# Mutating a nanobody against a DUF5062 protein

The target is a DUF5062 domain-containing protein from Pseudomonadota: MSKLPNEAELFKKALQVGAVYAKKRAYGEIEETDSVKLKVEFIYKVLVEDKLIQPLAKENISDPNMRHKLALWLSRQLPEGHALLKE

The starting nanobody is: EVQLVESGGGLVQAGGSLRLFCAASGFTFSDYVMAWLRQAPGKRREWVAYITSDGSTNYADSVRDRFTISRDNAKNTVSLQMNSLKPEDTAIYFCAADELSSEIISRYLRLVFHWGQGTQVTVSS

The predicted pose of the binder on its target:
Amino acid sequence: MSKLPNEAELFKKALQVGAVYAKKRAYGEIEETDSVKLKVEFIYKVLVEDKLIQPLAKENISDPNMRHKLALWLSRQLPEGHALLKE
Amino acid sequence: EVQLVESGGGLVQAGGSLRLFCAASGFTFSDYVMAWLRQAPGKRREWVAYITSDGSTNYADSVRDRFTISRDNAKNTVSLQMNSLKPEDTAIYFCAADELSSEIISRYLRLVFHWGQGTQVTVSS
């Protein structure tokens, strides 16, 4: 998968926004001390369940690919011209 | 498709033992976390035990030291040995699977999507 401009920052924001979303939807909460791996898995599953992203094909499920899907999900929510969408 | 079929449930007196079995198909069994969940009358479904793809296990506090989960990757089966059974162990027991992690299974049951139809365990006092 190709990297997005500012993908690391997009990913970090995706975890933050996703955690707020998951709490509002009563899926549960993650703790700051939880591993990044768990945070990614949890947010990914929430977004797939609520049909906000298409799931990865089974053979493509991996931590890097899930992080990329989260970053893409966040990028599509930013207004046109946002600094994080620029190289 | 993920298919999970439980068996081995029944009626047993307090202090007795039962062994549950789960036959799995439709996925690469050795790559999945396998688990047992249960639901008692009038209660929410709860996690009982899990076993990871590499054989690591964990148990809910209420069953620790009485129940043993095991898997046989050659036969695509998971089992739950239940000893020293108590009336509060009465429930429908479900076999479950997750492609990601044991923490999803033990913490976020709303996100566990693969489970069977269940097998009834009844422990008489």

Everything said here about structure and binding comes from computed models, not from measurement. Residues are numbered sequentially along each chain, without an antibody scheme.

The site combines a helical surface, including target L38, E41, F42 and K45, with a loop that carries target A26, Y27, E29 and D34. The nanobody meets it with its third binding loop, CDR3. Each mutant is compared with the parent, the best design so far.

## L100→F

For binding to the target, L100→F is predicted to be beneficial. In CDR3, L100 rests against target E41, K45 and M66. Phenylalanine keeps these neighbours and also reaches target Y44 and I61, while binder S101 gains a backbone hydrogen bond with target E41. The larger ring probably fills hydrophobic space that leucine leaves open. This mutant becomes the parent.

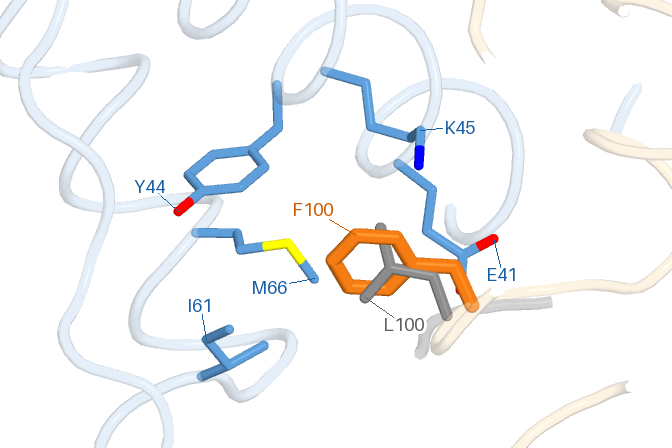
L100→F, with the old side chain in gray, the new one in orange, and target E41, Y44, K45, I61 and M66 in blue. These views use one predicted model apiece and draw its polar contacts as dashes; the text goes by what most predictions agree on, which may be fewer bonds.

## R110→H

The predicted affinity with R110→H falls far below the parent's. In CDR3, R110 hydrogen-bonds to the backbone of target R25 and A26 and lies against Y27, despite the nearby positive charge of R25. With histidine, the nanobody cannot be placed reliably. A short, rigid ring may fit poorly where a flexible chain lay.

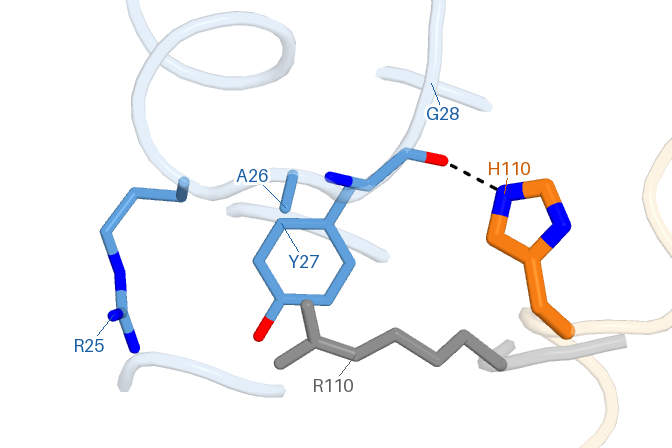
R110→H beside target R25, A26, Y27 and G28.

## R110→I

Introducing R110→I is expected to lower binding sharply, and no dependable binding mode emerges. Isoleucine's side chain cannot hydrogen-bond to the target backbone, and its branch close to the main chain may be hard to accommodate.

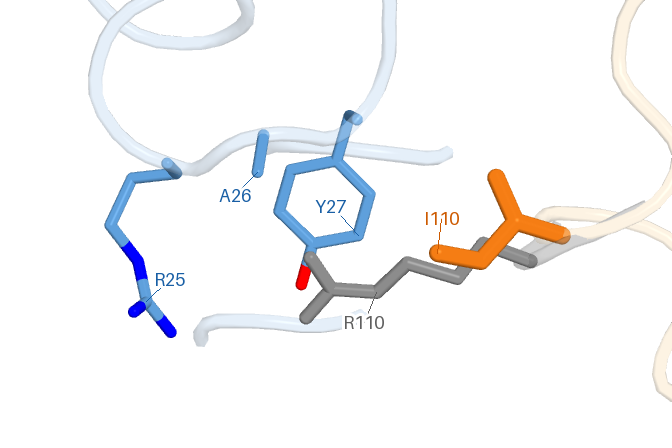
R110→I beside target R25, A26 and Y27.

## R107→K

Against the target, the modelled R107→K mutant performs on par with the parent. Lysine preserves this CDR3 position's salt bridge to target D34 and adds another to E31, while binder Y108 picks up contacts with target D34 and L38. However, backbone hydrogen bonds from binder S101 to target E41 and from binder R110 to target R25 disappear. Gains and losses may cancel, and R107 stays.

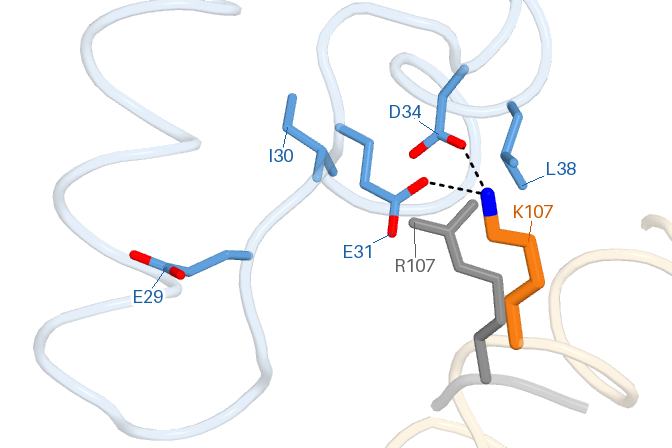
R107→K near target E29, I30, E31, D34 and L38.

## R110→W

For predicted binding, R110→W is strongly detrimental. The model finds no trustworthy arrangement to replace arginine's contacts with target R25, A26 and Y27. As with histidine, a rigid ring may be the difficulty.

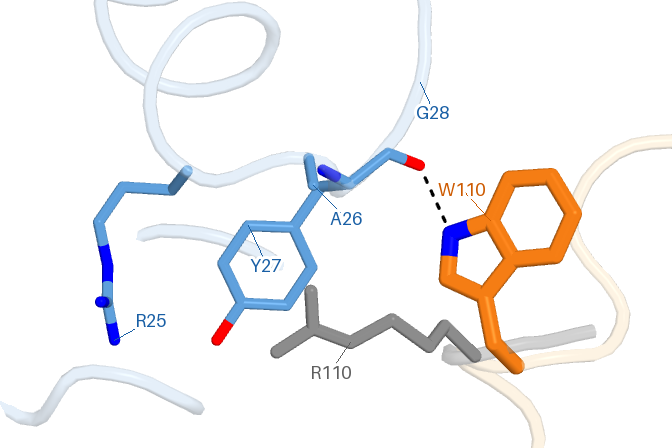
R110→W beside target R25, A26, Y27 and G28.

## L109→Q and F113→D

The computed affinity conferred by L109→Q with F113→D far exceeds the parent's. Both lie in CDR3. F113 leans on target K45 and E49, whereas aspartate forms a salt bridge with K45, and binder E99 gains another with target K58. Position 109 makes no lasting target contact before or after.

Pairing an acid with the target's lysine is a plausible explanation, but neither mutation is tested alone. Both pass into the new parent.

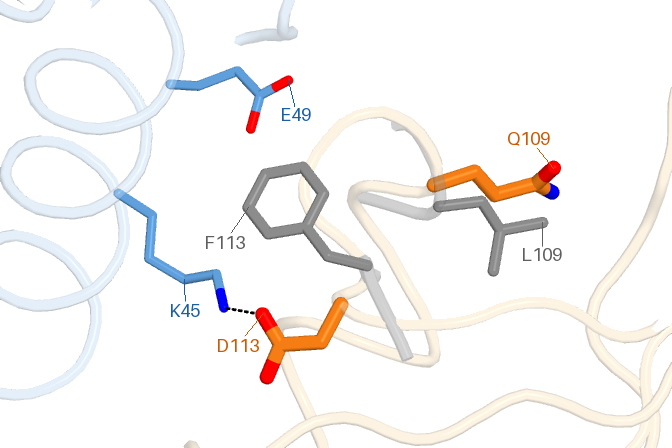
F113→D and L109→Q, with target K45 and E49.

## Y32→D and R107→Y

Introducing Y32→D with R107→Y is predicted to weaken binding greatly. In the parent, Y32 in CDR1 only grazes target K58, while R107 pairs with target D34. The mutant has no reliable placement. Tyrosine cannot supply arginine's charge, which is a likely cause, though the two mutations are not separated here.

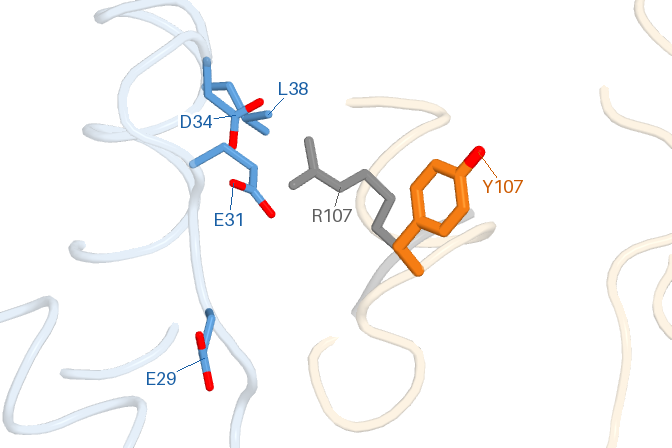
R107→Y near target E29, E31, D34 and L38.

## S102→P

In the models, the S102→P mutant performs better than the parent. Neither serine nor proline at this CDR3 position touches the target consistently, so contacts do not explain the gain. Proline restricts backbone motion and may help hold the loop in its binding shape. The mutation is carried forward.

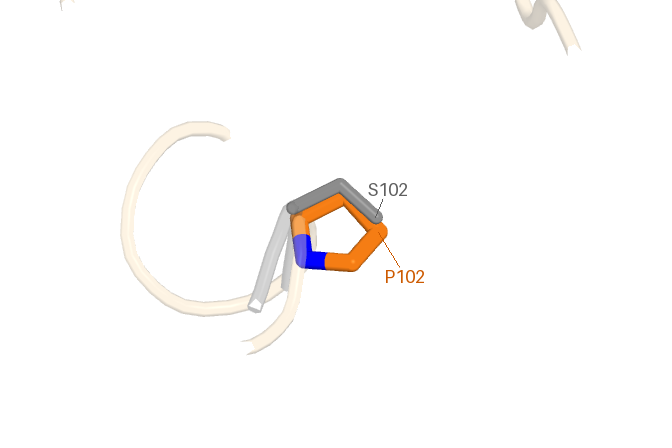
S102→P, with no target residue close enough to be drawn.

## E103→L and L111→F

For binding, E103→L with L111→F is computed to be highly detrimental. Within CDR3, E103 lies against target L38. L111 nestles among target Y27, F42, K45, V46 and E49, with a backbone hydrogen bond to K45. The mutant's bound structure is uncertain. Phenylalanine may crowd that space, but replacing the glutamate could also matter.

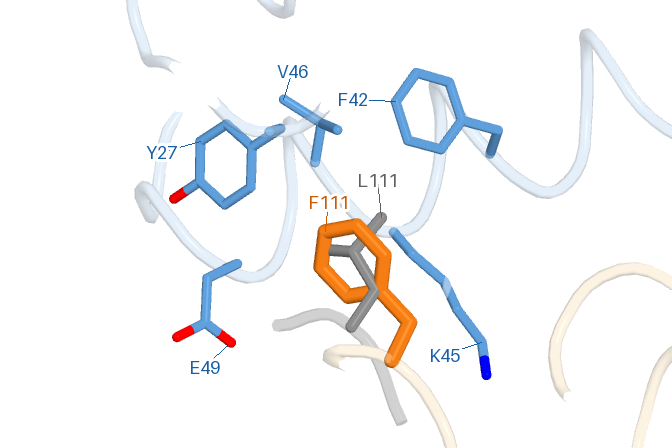
L111→F among target Y27, F42, K45, V46 and E49.

## Y108→L and D113→A

The predicted affinity with Y108→L and D113→A trails the parent's. In CDR3, Y108 covers target G28, E29 and F42 and hydrogen-bonds to the E29 backbone, whereas leucine retains only F42. Alanine at 113 gives up the salt bridge and merely brushes target K45. Either loss could account for the decline.

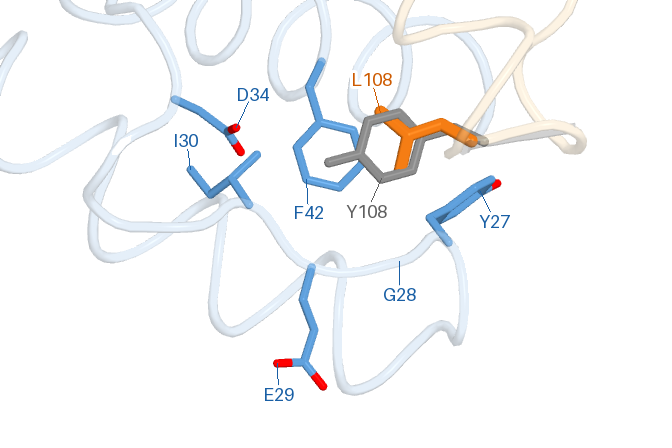
Y108→L near target Y27, G28, E29, I30, D34 and F42.

## Y108→L and L111→Y

Introducing Y108→L with L111→Y is expected to reduce binding severely. L108 again reaches only target F42, and tyrosine at 111 holds none of leucine's contacts, perhaps because it is too large. The loop appears to shift: binder R107 now meets target F42, and binder Q109 meets target Y27 and G28. These new contacts evidently do not compensate.

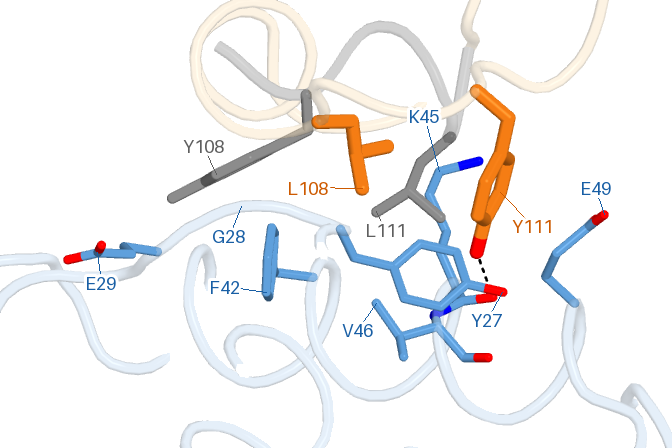
Y108→L and L111→Y, with target Y27, G28, E29, F42, K45, V46 and E49.

## R110→K

Against the target, the R110→K mutant is predicted to do about as well as the parent. Lysine still hydrogen-bonds to the backbone of target A26 and lies along Y27. It loses the bond to target R25 but also avoids that residue's like charge. Another flexible chain seems to serve, and the parent is unchanged.

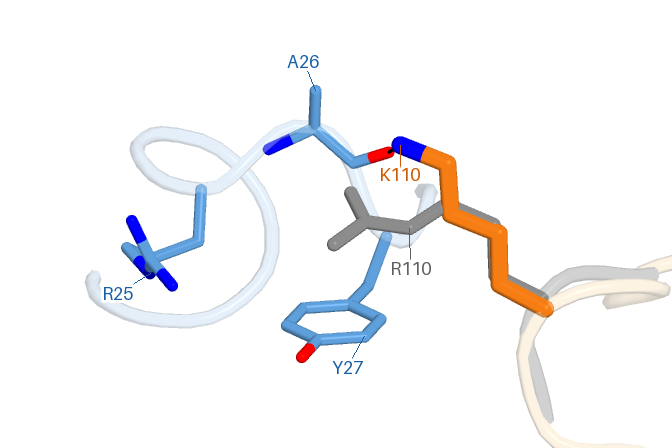
R110→K beside target R25, A26 and Y27.

## I104→W and R110→I

For modelled binding, I104→W with R110→I is very damaging, and the complex is too uncertain to interpret. In the parent's CDR3, I104 fits against target L38, E41 and K45. Tryptophan might overfill that spot, but R110→I already fares badly alone, so this pair says little about position 104.

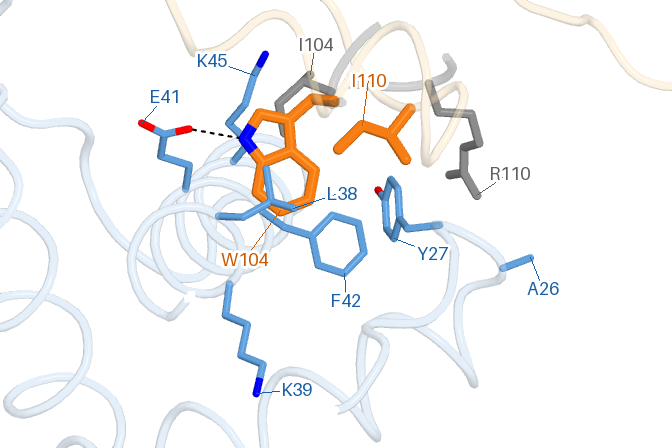
I104→W and R110→I, with target A26, Y27, L38, E41, F42 and K45.

## F100→L

The affinity computed for F100→L lags far behind the parent's. Returning to leucine removes the contacts with target Y44 and I61, and binder S101, I104 and Y108 also lose some of their hold. This supports the idea that the ring both fills space and steadies the surrounding loop.

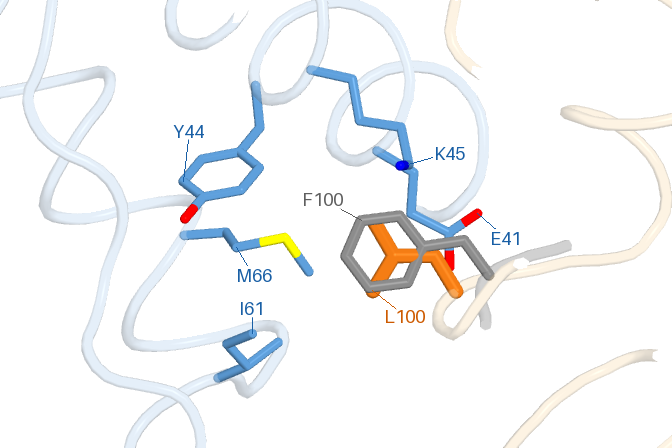
F100→L among target E41, Y44, K45, I61 and M66.

## D98→G and R110→Y

Introducing D98→G with R110→Y is predicted to cut binding steeply. Glycine removes the salt bridge between CDR3 residue D98 and target K45, and may loosen the loop. Tyrosine keeps none of arginine's contacts with target R25, A26 and Y27. That echoes the other rings at 110, although the blame cannot be divided.

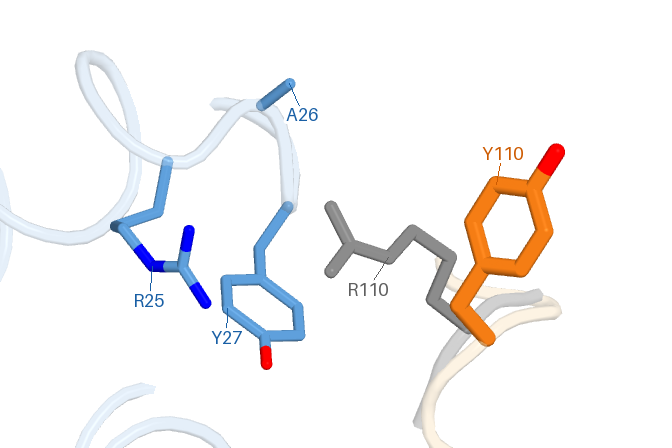
R110→Y beside target R25, A26 and Y27.

## R107→W

The modelled R107→W mutant performs far worse than the parent. The salt bridge to target D34 vanishes, tryptophan finds no stable partner, and binder I104 and Y108 lose some packing. Since lysine is tolerated here, positive charge is probably what this acidic patch requires.

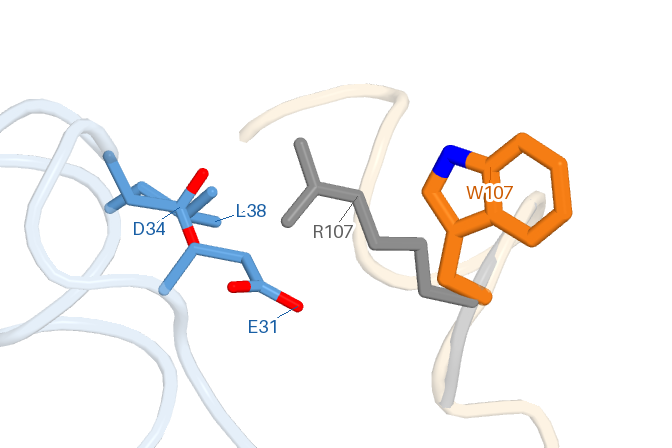
R107→W near target E31, D34 and L38.

## R110→S

For predicted binding, R110→S is roughly neutral, and the parent stays. Serine loses the hydrogen bonds to target R25 and A26 and only skims Y27. Those bonds therefore seem dispensable. The poor results with histidine, isoleucine and tryptophan more likely reflect awkward shapes than the absence of arginine.

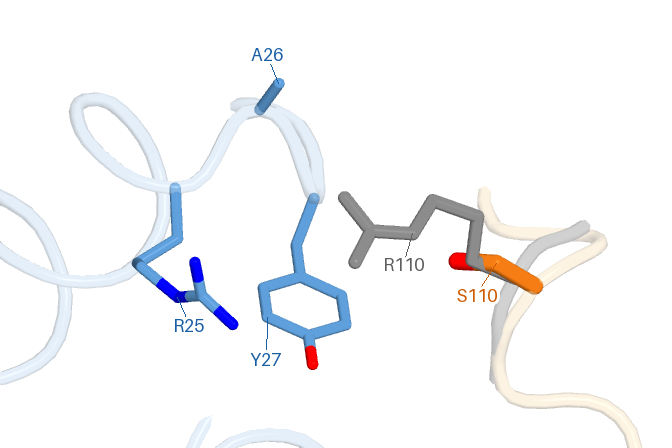
R110→S beside target R25, A26 and Y27.

## Y32→D and L111→V

The expected affinity with Y32→D and L111→V about equals the parent's, and neither is kept. Valine loses target F42 and E49 but retains Y27, K45, V46 and the backbone hydrogen bond, so a smaller aliphatic group seems sufficient. D32 gives up only a marginal contact with target K58. Its tolerance here points toward R107→Y as the problem in the earlier pair.

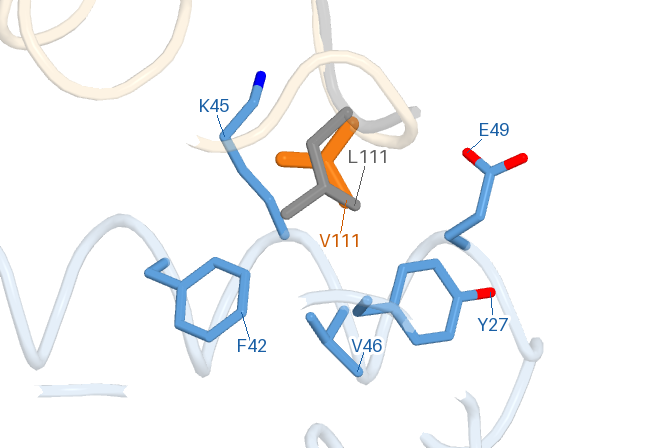
L111→V among target Y27, F42, K45, V46 and E49.

## What this target wants from a binder

The best design carries L100→F, S102→P, L109→Q and F113→D, and is predicted to bind far better than the start, with a confidently modelled interface.

Its sequence is: EVQLVESGGGLVQAGGSLRLFCAASGFTFSDYVMAWLRQAPGKRREWVAYITSDGSTNYADSVRDRFTISRDNAKNTVSLQMNSLKPEDTAIYFCAADEFSPEIISRYQRLVDHWGQGTQVTVSS

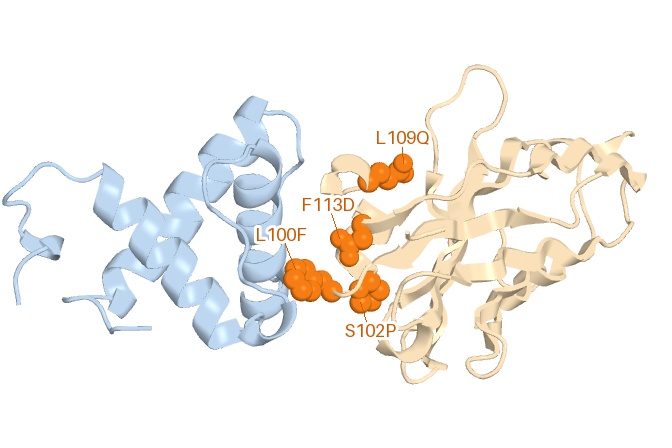
The final complex, with the target in pale blue, the nanobody in pale orange and the side chains that differ from the start as orange spheres.

The predictions favor a CDR3 with a hydrophobic centre: an aromatic F100 reaching target Y44 and I61, I104 against the helix, and leucine or valine at 111. Y108 links the target's loop to its helix, though it is only ever changed alongside another residue.

Around that centre, they favor complementary charges: arginine or lysine at 107 for target D34, acids at 98 and 113 for target K45, and E99 for target K58. The evidence for these acids comes only from contacts and paired mutations. Proline is favored at 102, even without a steady target contact.

Position 110 accepts a flexible or small side chain, such as arginine, lysine or serine. The predictions argue against rings or isoleucine there, against aromatics at 107 and probably 111, and against shrinking F100 to leucine.